Client: What surface of the target does this binder cover?

Consultant: The target is a Propionibacteriales kinase, and the three-helix minibinder covers parts of several helices and their neighbouring loops, a mix of hydrophobic and charged residues. Every structure and outcome we discuss is computed, with no affinity measured.

Client: Here are the sequences.

Target: MATAHLIHGYIGAGKTTFASRLELSEFAVRFTSDDWLAMVWYGTEAAAQPDVPTVHARVEAVMLPVWTRCLTLGVDVVLDLGFWSRASRDAARATVARCGATSRLYDVRCDVEIAWRRVERRNHEHGPTLRMTRDTFDVLRARFEPLESDENHILVET

Starting binder: NNQAKFIEFFGAYAEFIMAEGMDDKELIDELNELGKIYLKYDKSTDKKEKEKLEKEFEKTEEKFEKTFKKASDKNEEKLEKKKQ

The predicted pose of the binder on its target:
């Protein structure tokens, strides 16, 4: 019976580092919107590219049949797909159950000021890395719905 | 690596804009433009061209941040009214 590893965490919490380790340790296949968005965006002529929000949504829609197929074949998956909303977590758990697989939810957490300092440090790195102001960091966090008391999980402090 | 770092925030903005229904044309056009400038930057092997593109990226980024702030403030006002 396969396990789907659901990664919940905010910007700067260290989700990608943890997800990469988990992929190796659990003998799983890792899915992250960022990698697939990069692949699609770079594979398209700049003048012909659709809007970024549209590409992002299409990437997630294409990933779904692939990772559900992994589960039905008995292969674990690591889903580094944000899972900020309760609705997205509920939908993923339901989908995993329909595949005959088990869900495991990880709360990748760090102090919000530590997460901000990681973002701030990154804003000062060389090159066009698309900086994020503290105001924007706080605005985006409004969509981050912490795990609820009925949501069993493994705590991962970073 | 610069590509992974750019894509992380680029994707975060795109996801937020989609989820909040913030479909302002200027906002989406400016985010797309940032992506286009980044692609030219990443493909270039000419140091002078890369420096020019970094400056272009910074100018567009300043515009995007202002547009995002304005759209975000408008969106927050809309959500507060719905809660009432």
């Amino acid at each position: 019976m396969a396990t789907a590893h659901l990664i919940h965490g905010y910007i700067g919490a260290g989700k990608t580092t943890f997800a990469s380790r988990l992929e190796l340790s659990e003998f799983a296949v890792r899915f992250t919107s960022d990698d697939w968005l990069a692949m699609v965006w770079y594979g398209t002529e700049a003048a012909a590219q659709p809007d970024v929000p549209t590409v992002h949504a299409r990437v997630e829609a294409v990933m779904l049949p692939v990772w559900t197929r992994c589960l039905t074949l008995g292969v674990d998956v690591v889903l580094d797909l944000g899972f900020w909303s309760r609705a997205s977590r509920d939908a993923a758990r339901a989908t995993v159950a329909r595949c005959g697989a088990t869900s495991r939810l990880y709360d990748v957490r760090c102090d919000v000021e530590i997460a901000w300092r990681r973002v701030e440090r990154r804003n000062h790195e060389h090159g066009p890395t698309l900086r994020m102001t503290r105001d924007t960091f706080d605005v985006l966090r409004a969509r981050f719905e912490p795990l609820e008391s009925d949501e069993n999980h493994i705590l991962v402090e970073t | 690596n610069n590509q992974a770092k750019f894509i992380e925030f680029f994707g975060a903005y795109a996801e937020f804009i989609m989820a909040e229904g913030m479909d302002d044309k200027e906002l989406i056009d400016e985010l797309n433009e940032l992506g286009k400038i980044y692609l030219k930057y990443d493909k270039s092997t000419d140091k002078k061209e890369k420096e020019k593109l970094e400056k272009e990226f910074e100018k567009t980024e300043e515009k995007f941040e202002k547009t995002f702030k304005k759209a975000s403030d408008k969106n927050e006002e809309k959500l507060e009214k719905k809660k009432q």

Each design mutates the binder, building on the best design so far. Do p.Lys5Arg and p.Tyr41Arg improve binding?

Consultant: No, predicted binding is worse. Arg5 in helix 1 keeps lysine's salt bridge to target Glu125, and Arg41 in helix 2 still meets target Pro128. The contacts don't explain the drop, though proline may prefer an aromatic neighbour.

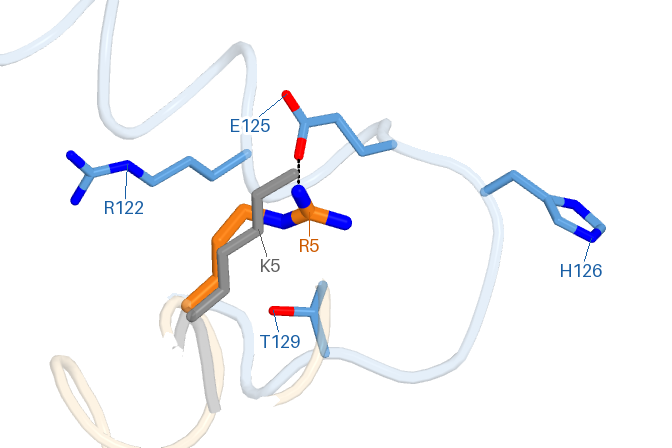
Binder p.Lys5Arg near target Arg122 and Glu125, with the old side chain gray, the new one orange and target residues blue. Each close-up shows one of several predicted models, with close polar atoms joined by dashes; some don't hold up in repeat predictions, and the text doesn't count them.

Client: Would it bind better or worse after p.Phe16Asp and p.Glu65Asp?

Consultant: Far worse, the predictions say, with no reliable placement of the binder. Phe16 lay against target Val139, Leu140 and Arg143, while Glu65 only grazed target Thr133. Swapping a ring for a charge on that largely hydrophobic patch is the likelier cause.

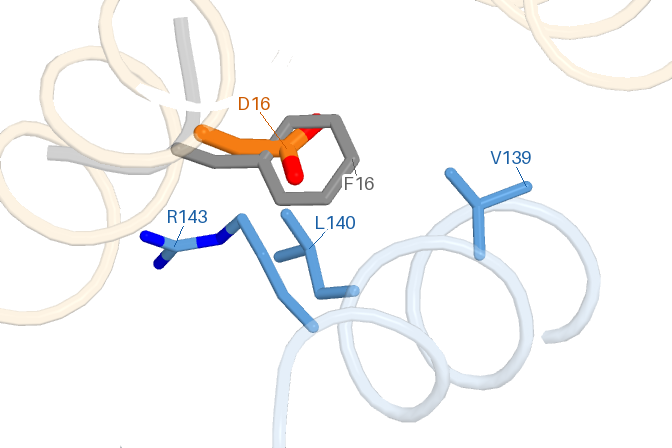
Binder p.Phe16Asp with target Val139, Leu140 and Arg143.

Client: Would you expect p.Lys5Ile and p.Glu61Met to loosen its hold?

Consultant: Yes, the modelled hold loosens. Ile5 cannot form the salt bridge to target Glu125. Met61 in helix 3 still touches target Arg131, but loses both the salt bridge and the hydrogen bond to its backbone. Those polar losses may outweigh new packing elsewhere.

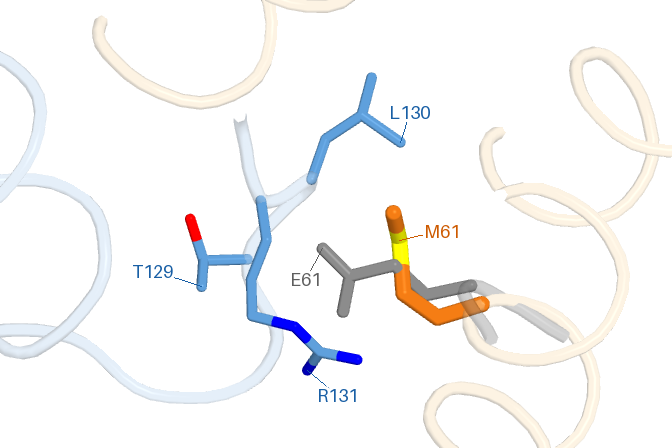
Binder p.Glu61Met with target Leu130 and Arg131.

Client: Would p.Ala12Thr and p.Tyr41Trp help it engage the target?

Consultant: Yes, they are predicted to help, and both are carried forward. Thr12 rests against target Ile11, which alanine hardly reached, and Trp41 offers target Pro128 a broader ring. Binder Ile7 also picks up target Leu37. Either mutation could be responsible.

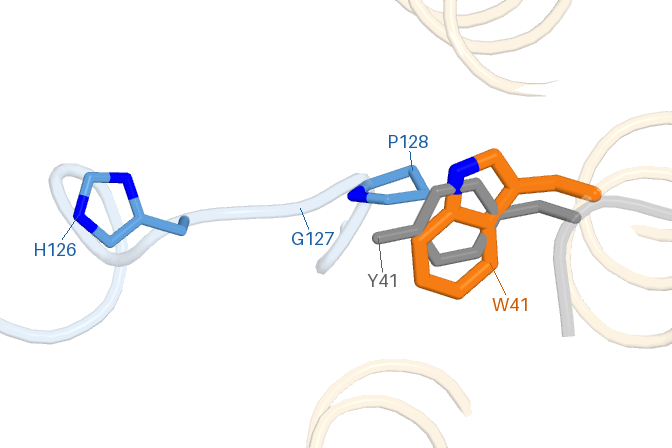
Binder p.Tyr41Trp with target His126, Gly127 and Pro128.

Client: Do p.Asp42Arg and p.Lys43Gln improve binding?

Consultant: No, computed binding is worse. Arg42 leans on target Tyr42, which aspartate only brushed, and position 43 stays peripheral. The added contact doesn't account for the decline.

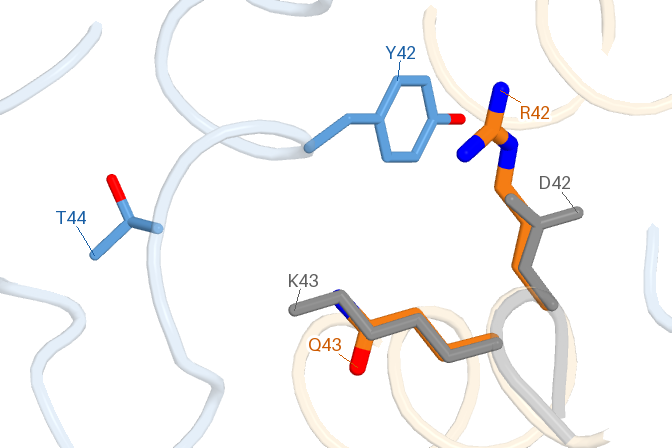
Binder p.Asp42Arg and p.Lys43Gln with target Tyr42 and Thr44.

Client: Better or worse after p.Gln3Arg and p.Phe9Ser?

Consultant: Far worse in the prediction, and the binder sits differently. Phe9 filled a pocket formed by target Ile11, Val119, Arg122, Leu130 and Met132, whereas Ser9 ends up at target Pro53. Arg3 loses glutamine's contact with target Tyr42. I suspect the missing ring unmoors helix 1.

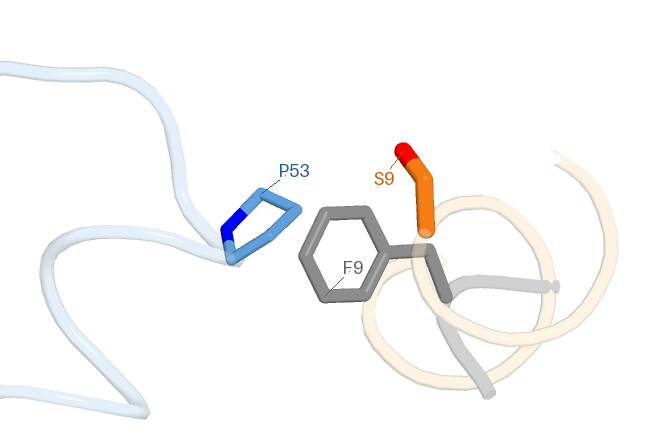
Binder p.Phe9Ser near target Pro53, with the old binder superimposed on the new pose.

Client: Would p.Ile7His and p.Thr12Met loosen the hold?

Consultant: Yes, it is expected to loosen. Met12 reaches beyond target Ile11 to Trp84, Met132 and Leu140, but the more polar His7 gives up target Asp34 and Leu37. Binder Asn32 also loses its hydrogen bond to target Asp51. The losses apparently dominate.

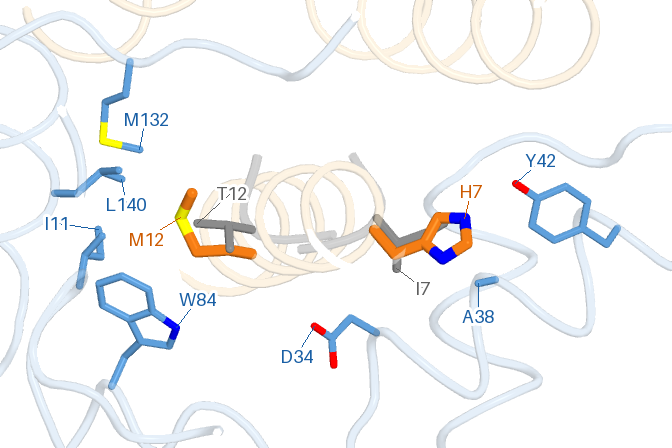
Binder p.Ile7His and p.Thr12Met with target Ile11, Asp34, Ala38, Trp84 and Met132.

Client: Would p.Tyr38Phe and p.Glu61Asp help engagement?

Consultant: Yes, modelled engagement improves, so both join the best design so far. Phe38 keeps target Tyr42 and Pro128 without needing a hydroxyl. The shorter Asp61 drops the salt bridge to target Arg131 but, unlike methionine, keeps the backbone hydrogen bond, suggesting that bond matters more. Binder Leu34 now reaches target Leu130, and binder Glu65 hydrogen-bonds to target Thr133. Neither mutation can be credited alone.

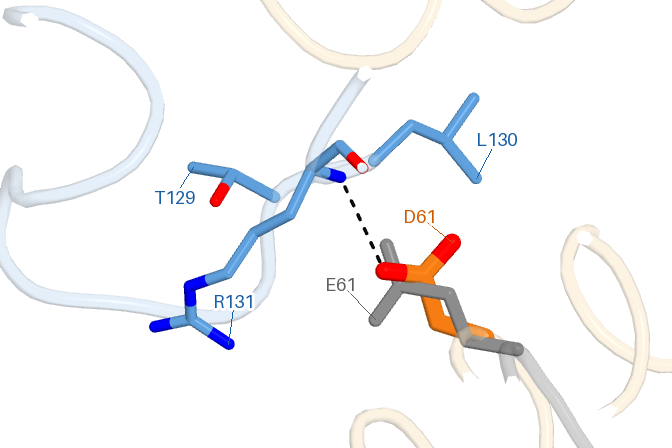
Binder p.Glu61Asp with target Thr129, Leu130 and Arg131.

Client: Do p.Leu31Phe and p.Lys43Asp improve binding?

Consultant: No, predicted binding falls. Phe31 extends from target Val52 to Pro53, but binder Ile28 and Asn32 lose their contacts with target Asp51, perhaps displaced by the ring. Asp43 makes no consistent contact, where lysine made little.

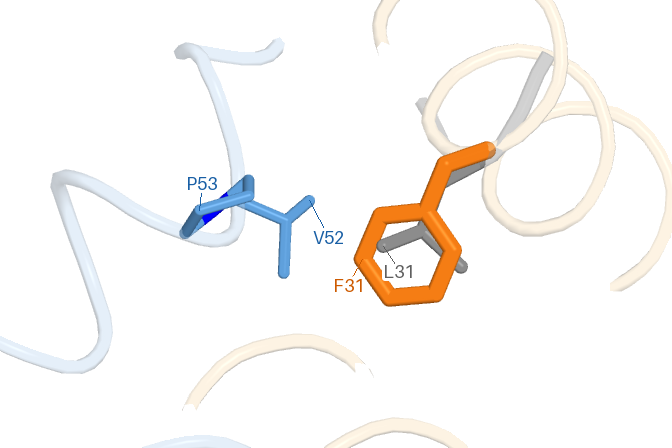
Binder p.Leu31Phe with target Val52 and Pro53.

Client: Better or worse after p.Phe9Ser and p.Met18Leu?

Consultant: Much worse, as computed. Of the pocket around Phe9, serine retains only target Leu130, and Leu18 scarcely reaches target Pro53, where methionine rested. Both changes remove hydrophobic packing.

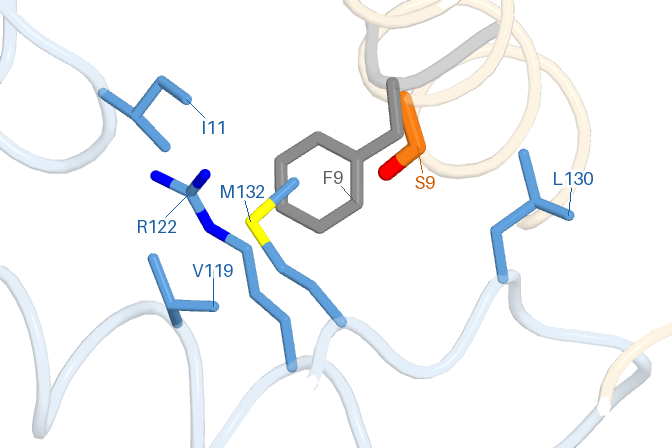
Binder p.Phe9Ser with target Ile11, Val119, Arg122, Leu130 and Met132.

Client: Would p.Glu20His and p.Leu39Phe loosen the hold?

Consultant: Yes, the predicted hold is far looser. His20 stays beside target Arg143 but forfeits the salt bridge. Phe39 adds target Trp41 to leucine's contact with Tyr42, while binder Phe16 and Phe68 slip off target Val139. Lost charge pairing or added bulk could be behind it.

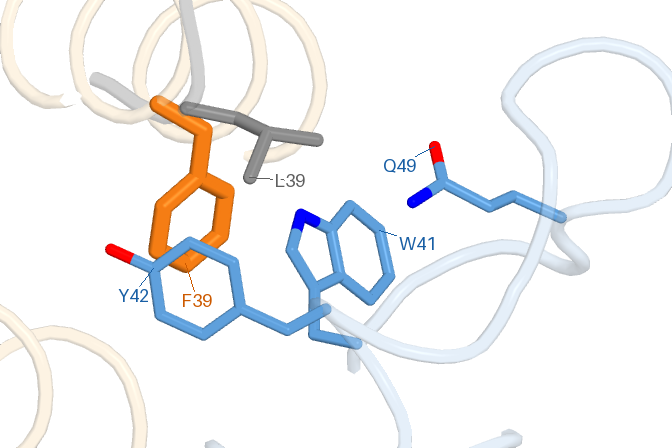
Binder p.Leu39Phe with target Trp41, Tyr42 and Gln49.

Client: Would p.Lys5Asp and p.Phe9Ser help engagement?

Consultant: No, they should hinder it greatly in the model. Asp5 pairs with target Arg122, but puts a negative charge beside target Glu125, lysine's former partner. Ser9 again keeps only target Leu130. Every design with that serine fares far worse, which implicates it, although it never appears alone.

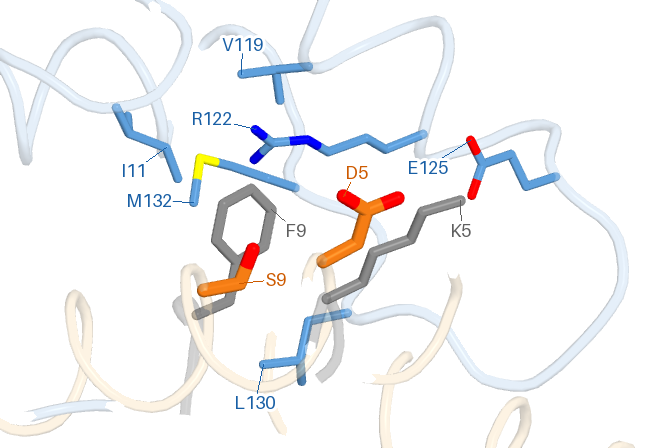
Binder p.Phe9Ser and p.Lys5Asp with target Ile11, Arg122, Glu125 and Leu130.

Client: Do p.Ile7Leu and p.Lys36Phe improve binding?

Consultant: No, modelled binding is far worse. Leu7 keeps target Leu37 and Ala38 but loses Asp34. Phe36 spreads over target Trp41, Ala46 and Gln49, where lysine made little contact. Altered fit may matter, but the contacts hardly explain so large a fall.

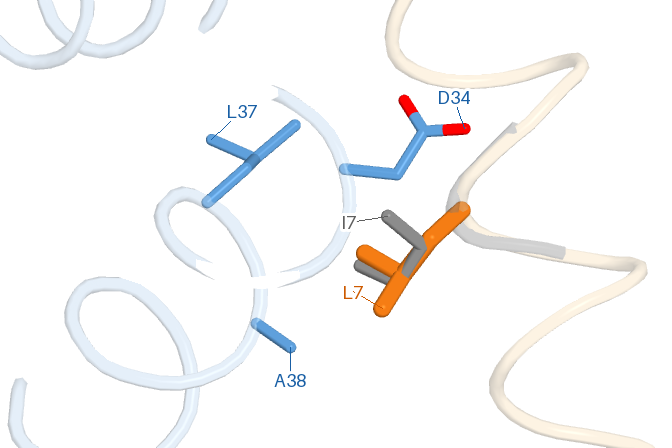
Binder p.Ile7Leu with target Asp34, Leu37 and Ala38.

Client: Better or worse after p.Leu34Ile and p.Phe68Tyr?

Consultant: Far worse, by prediction. Ile34 still meets target Leu130, while Tyr68 keeps target Thr136 but loses Val139. A hydroxyl may suit that hydrophobic spot poorly, and isoleucine's branching close to the backbone may strain helix 2.

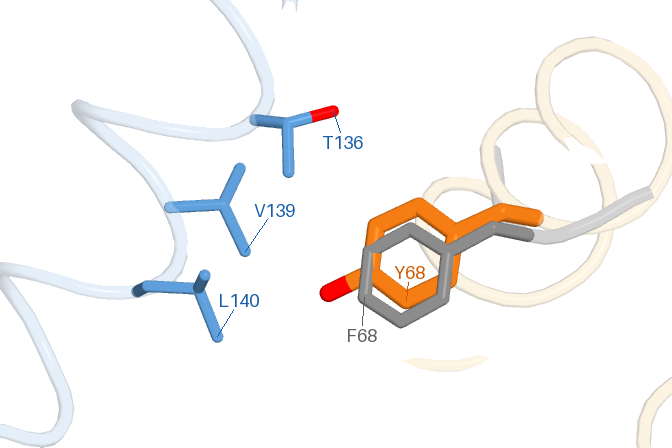
Binder p.Phe68Tyr with target Thr136, Val139 and Leu140.

Client: Would p.Ile7Val and p.Tyr13Arg loosen the hold?

Consultant: Yes, the computed hold loosens sharply. The smaller Val7 loses target Leu37. Arg13 hydrogen-bonds to the backbone of target Arg131 but abandons tyrosine's packing against target Leu130, Met132 and Thr136. That bond seems a poor substitute for the ring.

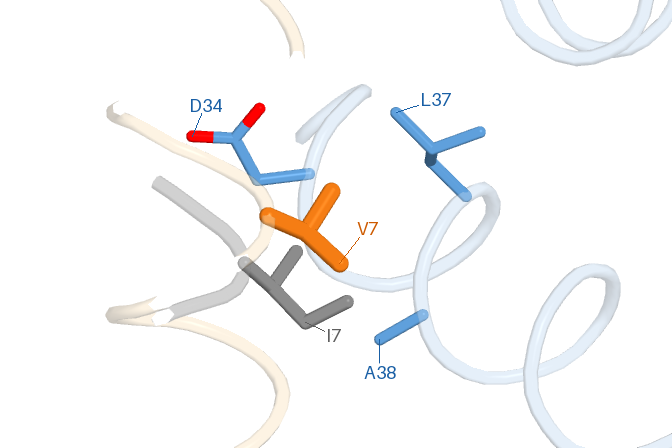
Binder p.Ile7Val with target Asp34, Leu37 and Ala38.

Client: Would p.Ala14Leu and p.Lys69His help engagement?

Consultant: No, predicted engagement is much poorer, even though His69 gains a hydrogen bond to target Thr136. Leu14 meets target Val52, Pro53 and His56, just as alanine did, while binder Phe10 loses target Trp41 and binder Tyr13 loses target Met132. Leucine may be crowding a snug spot.

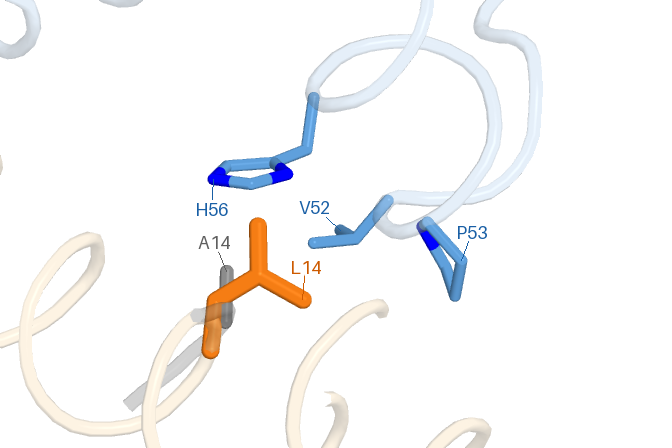
Binder p.Ala14Leu with target Val52, Pro53 and His56.

Client: Do p.Glu15Ile and p.Glu54Val improve binding?

Consultant: No, expected binding is far worse. Ile15 keeps target His56 and removes a like charge near target Glu60, while Val54 touches target Gly127, which glutamate only skimmed. Neither looks harmful locally, but binder Leu34 loses target Leu130 and binder Glu65 loses target Thr133. The cause is unclear.

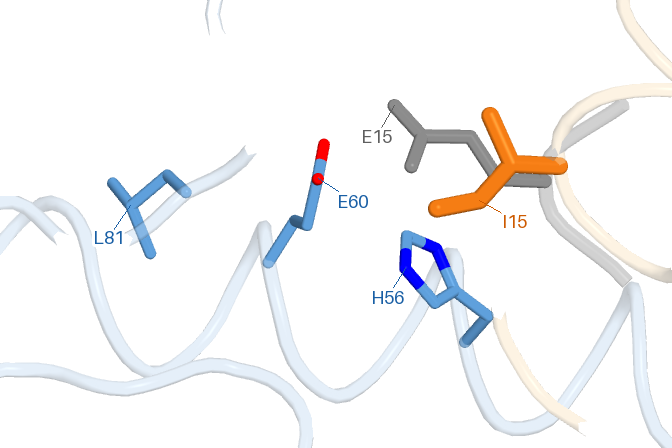
Binder p.Glu15Ile with target His56, Glu60 and Leu81.

Client: Better or worse after p.Asn2Trp and p.Gly35Lys?

Consultant: Neither, the prediction is similar, so they aren't kept. Trp2 finds no lasting contact, and asparagine had little. Lys35 trades glycine's backbone hydrogen bond to target Trp41 for packing against target Trp41 and Val52 and a hydrogen bond to the backbone of target Pro50. Losses at target Ile11 and Asp51 may cancel the gains.

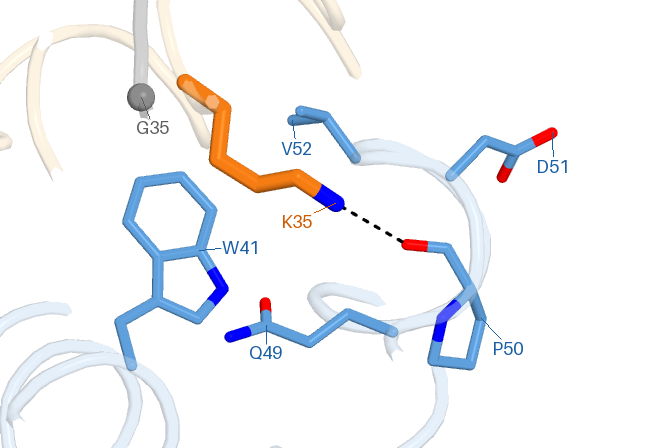
Binder p.Gly35Lys with target Trp41, Pro50, Asp51 and Val52.

Client: Which design is best overall?

Consultant: The one combining p.Ala12Thr, p.Tyr38Phe, p.Tyr41Trp and p.Glu61Asp. It is predicted to bind far better than the starting binder, with a confidently modelled interface.

Final binder: NNQAKFIEFFGTYAEFIMAEGMDDKELIDELNELGKIFLKWDKSTDKKEKEKLEKEFEKTDEKFEKTFKKASDKNEEKLEKKKQ

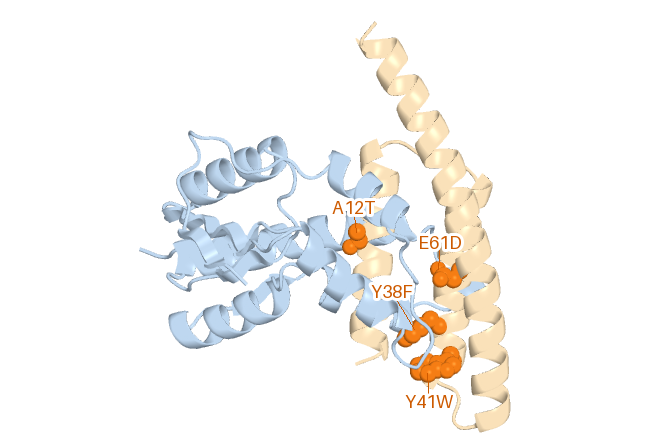
The final complex, with the target pale blue, the binder pale orange and side chains that differ from the start as orange spheres.

Client: What does this target want from a binder?

Consultant: Mutations came in pairs, so individual preferences are inferences. The predictions favor an aromatic face on helix 1: Phe9 in the pocket by target Ile11 and Met132, Tyr13 against target Leu130, and Phe16 against target Val139 and Leu140. Alongside, they favor isoleucine at binder position 7 and small side chains at 12 and 14. Elsewhere on the binder, Phe38 and Trp41 cover target Pro128, and Phe68 meets target Val139.

The favored polar links join binder Lys5 to target Glu125, binder Glu20 to target Arg143, binder Asn32 to target Asp51, and binder Asp61 and Glu65 to the target's Arg131 backbone and Thr133, respectively. The predictions argue against replacing the helix 1 rings with small or charged residues, and against adding bulk that gains a contact while dislodging established ones.